Biochemist: A glutamate on a strand of our target, a DUF4222 domain-containing protein, sits right against the nanobody's CDR2 loop. Here are the sequences.

Target: MFALIQRGQIYTDRAGYPVVITRSTEHSVFFRRMDGHSGRVRISEFNNQFEHIDHQEYRQILAETEQEAHLKKLRAMKRK

Starting nanobody: EVQLLESGGGLVQAGDSLRLSCAASGRTISTYNMGWFRQAPGKEREFVAAIRWSGKFTYYADSVKGRFTISRDNAKNTVYLQMNSLKPEDTAIYYCAAGSRPYFDRMLNEEYIQYWGQGTQVTVSS

Backbone model:
Amino acid sequence: MFALIQRGQIYTDRAGYPVVITRSTEHSVFFRRMDGHSGRVRISEFNNQFEHIDHQEYRQILAETEQEAHLKKLRAMKRK
Amino acid sequence: EVQLLESGGGLVQAGDSLRLSCAASGRTISTYNMGWFRQAPGKEREFVAAIRWSGKFTYYADSVKGRFTISRDNAKNTVYLQMNSLKPEDTAIYYCAAGSRPYFDRMLNEEYIQYWGQGTQVTVSS
Repeated sequence: MFALIQRGQIYTDRAGYPVVITRSTEHSVFFRRMDGHSGRVRISEFNNQFEHIDHQEYRQILAETEQEAHLKKLRAMKRK
Repeated sequence: EVQLLESGGGLVQAGDSLRLSCAASGRTISTYNMGWFRQAPGKEREFVAAIRWSGKFTYYADSVKGRFTISRDNAKNTVYLQMNSLKPEDTAIYYCAAGSRPYFDRMLNEEYIQYWGQGTQVTVSS
């Protein structure tokens, strides 16, 4: 079982939030979340919990996250 | 803007299968999490199934696990709900739903849904 998981690669978790790979070993994948917190997952579970994205998609997801929060505010303000 | 149009509803007998389609227009759904909700007469609308924008992850309400399968075909800009082993309890109006990428786990909650279809009726007789 060879993982092509490399430091600097960007993934999203199952909920859709980005993480950056910081290290991988034969047993674990280590990553950093957007809030700066580090995390770890067993390599056997990594594919079930994460999906690779390229840097262009990463920037798009960040922008969409900010836009969604903004649109939600606008909708709440415009409700009767 | 995304417009969602459901089709494939109808009257069937218990044990039958039915496939719902949700055709999207106005914008590609390739960056949207997609899902299905349903509303039985006199009840609150409830979550049925969701599929992530990539198609890699799905989620199902416990009441439909093992019987229903959500899928998507981004080339056709369409989402499907295959419903097998239908029960009278599945009788409802089924709504297609679209949500933004950061909120896949939150597809369960109507508050996070950006776009709704008009619904298609499914009636399952005993």

Which residue is it, and what surrounds it?

Structural biologist: Target E51, numbering each chain sequentially rather than by an antibody scheme. The binder's R52, S54 and K56 meet it, while CDR3 reaches the target's A15 loop and a helix bearing I61, E64 and T65. Every structure here, and every gain, loss or tie, is computed rather than measured.

Biochemist: The starting nanobody is our working design. How does the first trial, R52→L + D105→V, compare?

Structural biologist: It ranks far worse. Binder R52 forms a salt bridge with target E51 and hydrogen bonds to T12 and the D13 backbone, which leucine cannot do. Binder D105, in CDR3, rests against target A15. The variant has no reliable placement, so its contacts are unknown.

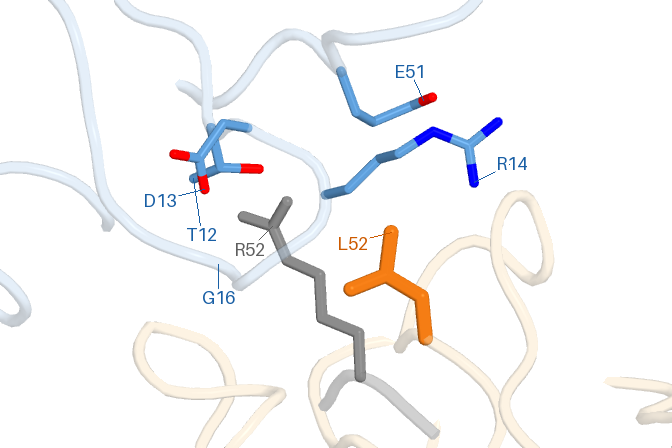
R52→L near target T12, D13 and E51, with the old side chain gray, the new one orange and target residues blue. Here and below, any dashes link polar atoms that lie close in one sampled model; the text goes by what most predictions agree on, which may be fewer bonds.

Biochemist: What about K56→D + D105→Q?

Structural biologist: Predicted affinity falls sharply, with no clear binding geometry. Binder K56 hydrogen bonds to target N47 and the backbone of N47 and F50, and lies against E51. Aspartate may be repelled by that glutamate, though D105→Q could also contribute.

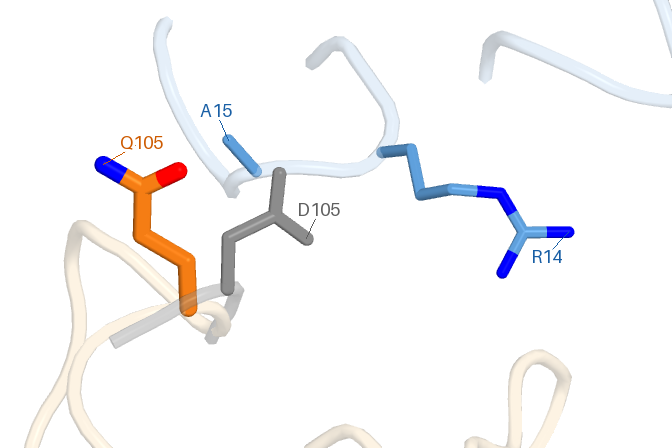
D105→Q near target R14 and A15, with the variant laid onto the earlier pose.

Biochemist: And R52→H + R106→K?

Structural biologist: It ranks worse, and its position is uncertain. Binder R106, in CDR3, has no consistent target contact, and lysine keeps its charge. Suspicion falls on histidine, which is shorter than arginine and mostly neutral, a poor partner for target E51.

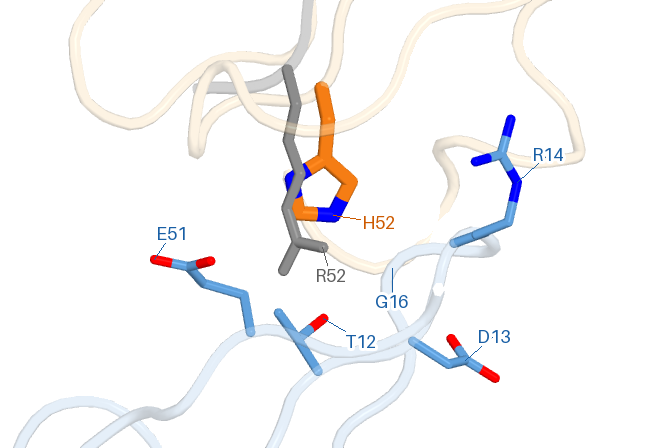
R52→H near target T12, D13 and E51.

Biochemist: How does S54→Y + P102→E fare?

Structural biologist: It is much less likely to bind, by the model, and finds no settled orientation. Binder S54 hydrogen bonds to target E51, where tyrosine may be too bulky. Binder P102, in CDR3, touches target T65, and glutamate would bring negative charge to an acidic helix. Either could be responsible.

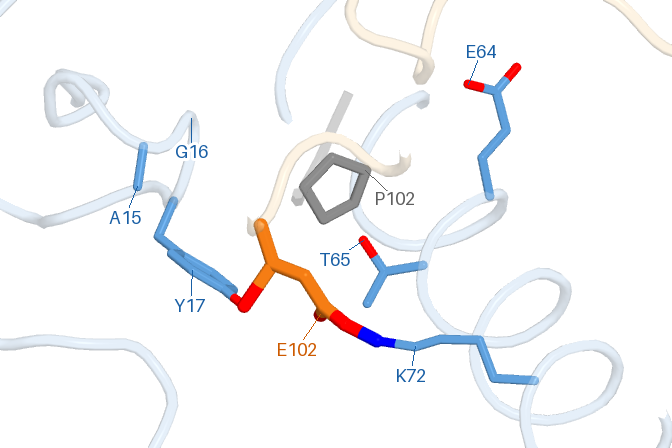
P102→E near target E64, T65 and K72.

Biochemist: Next is F57→G + P102→L.

Structural biologist: That is expected to be a much weaker binder, with no trustworthy structure. The ring of binder F57 nestles against target R14, N48, Q49 and F50, and glycine removes it entirely. Replacing the proline may also loosen CDR3.

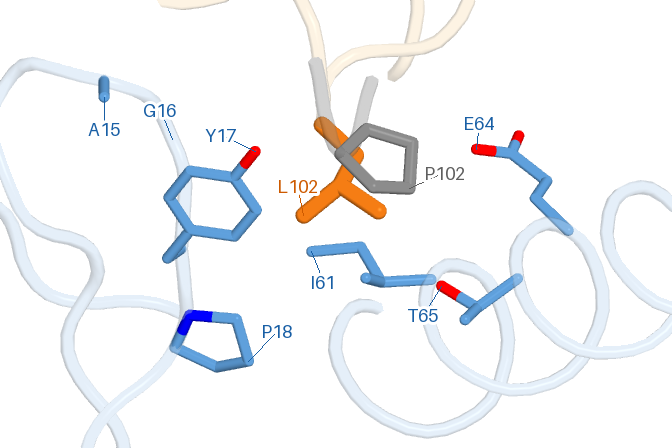
P102→L near target I61, E64 and T65.

Biochemist: What happens with F57→V + D105→R?

Structural biologist: It ranks far worse, without a dependable placement. Valine is hydrophobic, but probably too short to cover the target surface from R14 to F50. The charge reversal beside target A15 confounds that reading.

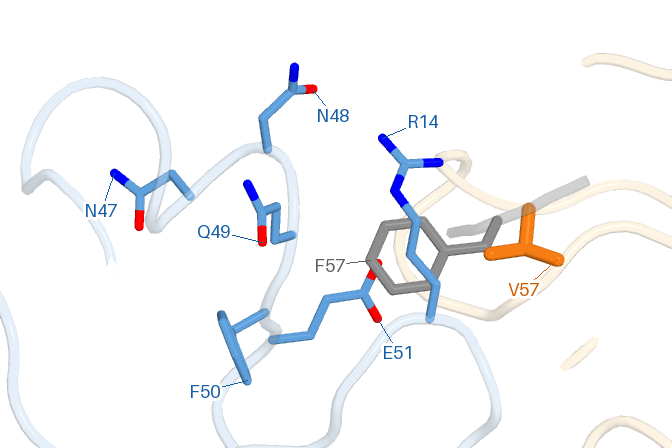
F57→V near target R14, N48, Q49 and F50.

Biochemist: And F57→H + R106→W?

Structural biologist: The pair is predicted to be severely damaging, and the complex is poorly defined. Histidine keeps a ring against target R14 and F50, but a smaller, more polar one. Tryptophan adds bulk where the binder has no stable contact, so its effect is unclear.

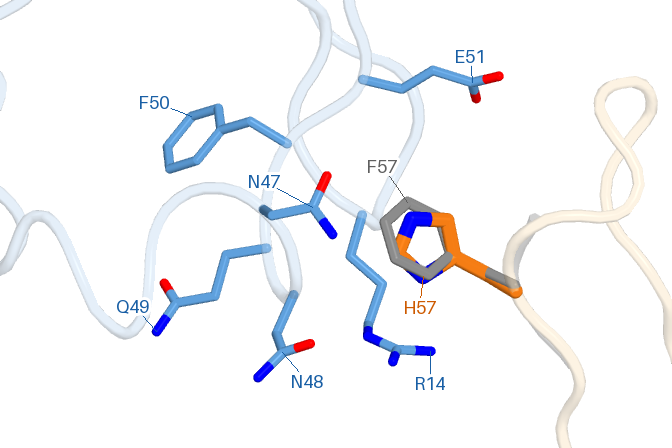
F57→H near target R14, Q49 and F50, with the variant laid onto the earlier pose.

Biochemist: What does R52→L + F57→A do?

Structural biologist: Predicted affinity drops steeply, and no convincing arrangement emerges. The binder gives up both the charge facing target E51 and the ring beside F50, which plausibly leaves CDR2 with little grip.

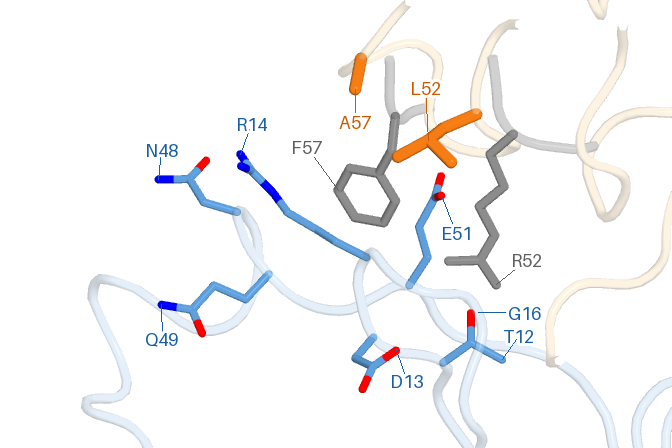
R52→L + F57→A near target T12, R14, Q49 and E51.

Biochemist: How about K56→L + R101→N?

Structural biologist: It is predicted to be tolerated, ranking about the same, so the working design stays. Binder L56 loses lysine's hydrogen bonds but still leans on target E51. In CDR3, R101 touches target I61 and forms a salt bridge with E64, whereas N101 hydrogen bonds to E64 and packs against it. Binder Y103 gains contact with target G16, while R52 loses its bond to D13. Neither positive charge seems essential, although gains may offset losses.

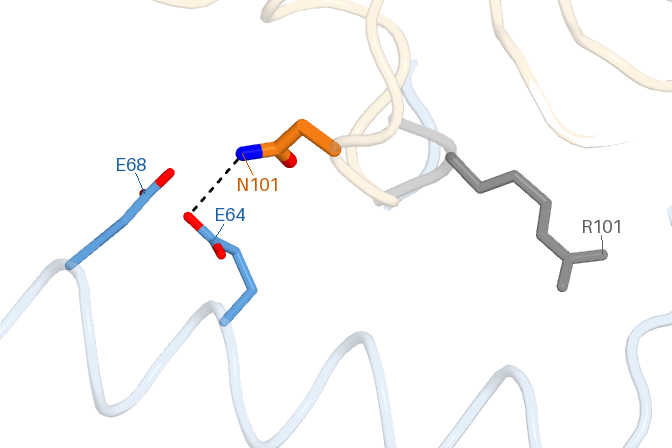
R101→N near target E64 and E68, with the old binder laid onto the new pose.

Biochemist: What about P102→R alone?

Structural biologist: It ranks worse. Proline's contact with target T65 gives way to an uncertain placement. Arginine might seem suited to an acidic helix, and the contacts don't explain the result.

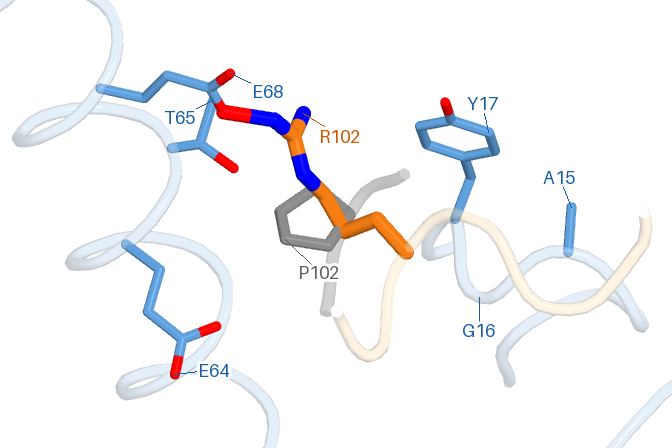
P102→R near target E64, T65 and E68.

Biochemist: And R106→V alone?

Structural biologist: Predicted affinity is essentially unchanged, and the mutation is not kept. Neither side chain holds a lasting target contact, so this position appears to contribute little here.

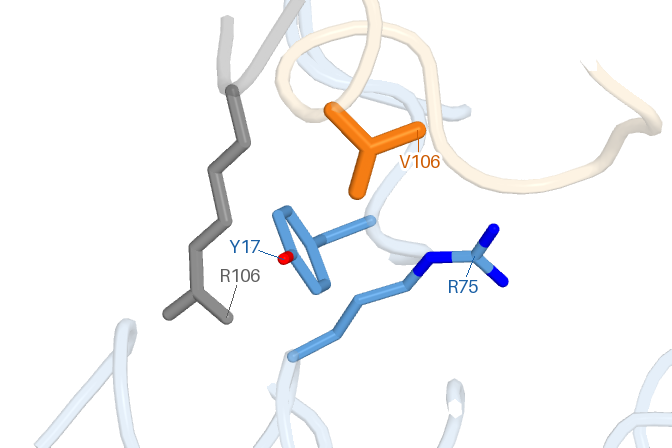
R106→V near target Y17 and R75.

Biochemist: Then comes R52→E + R106→Q.

Structural biologist: It is far less likely to bind, by the model, with no secure orientation. Glutamate replaces the salt bridge partner of target E51 with a like charge. Since binder position 106 has just accepted valine, R52→E is the likelier cause.

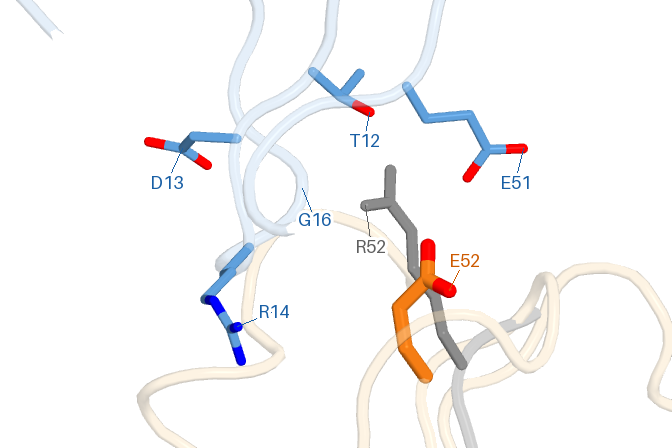
R52→E near target T12, D13 and E51.

Biochemist: What does R101→L + F104→L give?

Structural biologist: It ranks better and becomes the working design. Binder L101 gives up target I61 and the E64 salt bridge to lie against E68. L104, also in CDR3, keeps phenylalanine's packing and backbone hydrogen bond with target A15. Binder Y103 now touches target G16 and I61 and hydrogen bonds to T65, while R52 loses its D13 bond. CDR3 may simply sit better, but neither mutation can be credited alone.

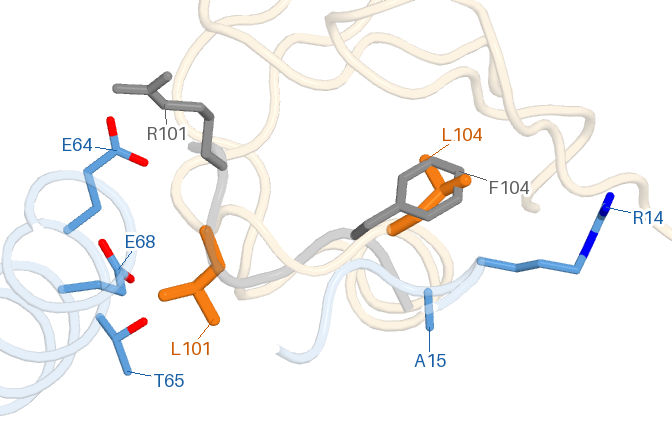
R101→L + F104→L near target A15, E64 and E68, with the old binder laid onto the new pose.

Biochemist: From there, what about R52→H + W53→I?

Structural biologist: It ranks far worse and cannot be placed reliably. Histidine probably cannot maintain arginine's bonds to target T12 and E51. Binder W53, in CDR2, rests on target I61, which the smaller isoleucine may not reach.

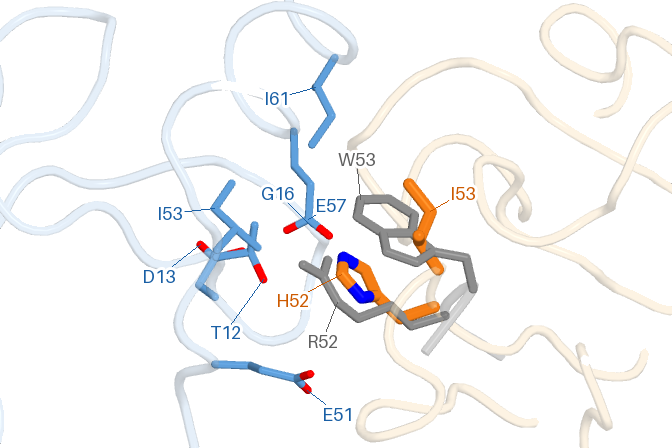
R52→H + W53→I near target T12, E51 and I61.

Biochemist: And F57→Y + R106→V?

Structural biologist: Predicted affinity falls a long way, leaving the geometry unresolved. Tyrosine's hydroxyl may not fit among target R14, N48, Q49 and F50. But binder R106 hydrogen bonds to target Y17 in this working design, so valine's earlier neutrality may no longer hold.

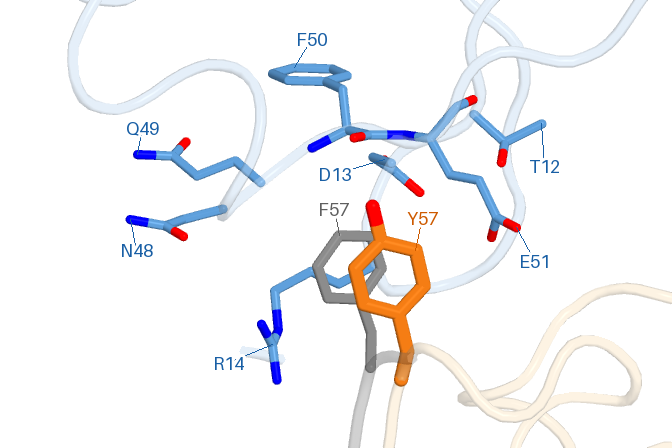
F57→Y near target R14, N48, Q49 and F50.

Biochemist: How does R52→D + L104→F compare?

Structural biologist: It is expected to be a far weaker binder, with no credible placement. Aspartate is short and would face target E51 with a like charge. Phenylalanine sits against target A15 in the starting design, so the reversion is the lesser suspect.

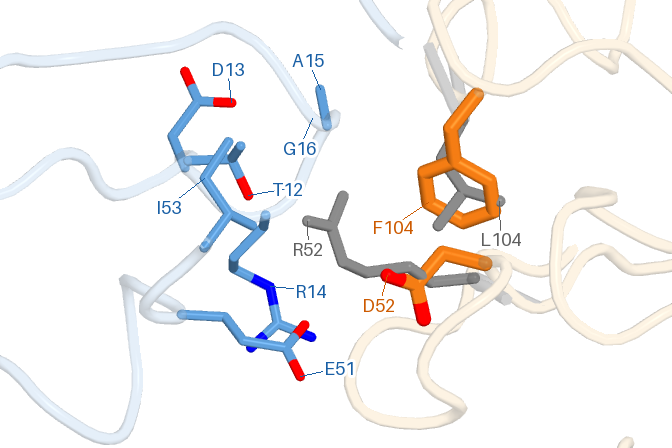
R52→D + L104→F near target T12, A15 and E51, with the variant laid onto the earlier pose.

Biochemist: What about K56→A + S100→G?

Structural biologist: The combination is predicted to be very damaging, and its orientation is uncertain. Alanine loses the bonds to target N47 and F50, as leucine did, but may also be too short to rest on E51. Binder S100 only grazes target E68, though glycine could make CDR3 floppier.

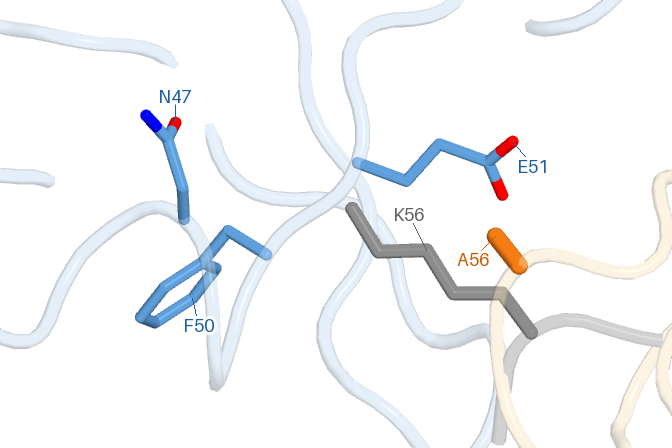
K56→A near target N47, F50 and E51.

Biochemist: And P102→R on this working design?

Structural biologist: Here it ranks better and is kept. Proline now touches target I61, whereas arginine extends along E57, Q60, I61 and E64, forming salt bridges with both glutamates and a backbone hydrogen bond with E64. Binder W53 shifts from target I61 to E57, L101 gains contact with E64, and R106 forms a salt bridge with E68. The same mutation ranked worse before, so the leucines at 101 and 104 presumably let the loop present arginine differently.

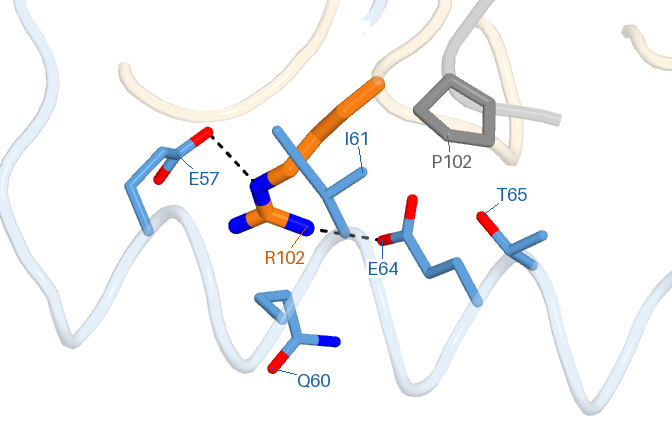
P102→R near target E57, Q60, I61 and E64.

Biochemist: Which design is best overall?

Structural biologist: The one carrying R101→L + P102→R + F104→L. It ranks far better than the start, although its predicted interface is only moderately confident.

Final nanobody: EVQLLESGGGLVQAGDSLRLSCAASGRTISTYNMGWFRQAPGKEREFVAAIRWSGKFTYYADSVKGRFTISRDNAKNTVYLQMNSLKPEDTAIYYCAAGSLRYLDRMLNEEYIQYWGQGTQVTVSS

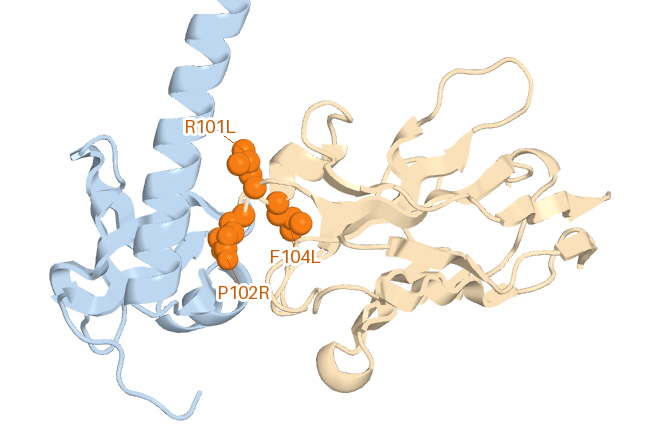
The final complex, with the target pale blue, the binder pale orange and side chains that differ from the start as orange spheres.

Biochemist: So what does this target want from a binder?

Structural biologist: In CDR2, the predictions favor arginine at 52 for target E51 and T12, a small hydrogen-bonding residue at 54, a long side chain at 56 against E51, and phenylalanine at 57 between R14 and F50. Those preferences are inferred from paired mutations.

In CDR3, they favor leucines at 101 and 104 together, with arginine at 102 reaching target E57 and E64 once those leucines are present. Binder Y103 and the backbone at 104 link to target T65 and A15. D105 and R106 hydrogen bond to target Y17, R106 and Y112 engage E68, and E111 pairs with R75.

The predictions argue against placing acids near target E51, replacing binder R52 or F57, or assuming that a CDR3 mutation behaves the same after its neighbors change.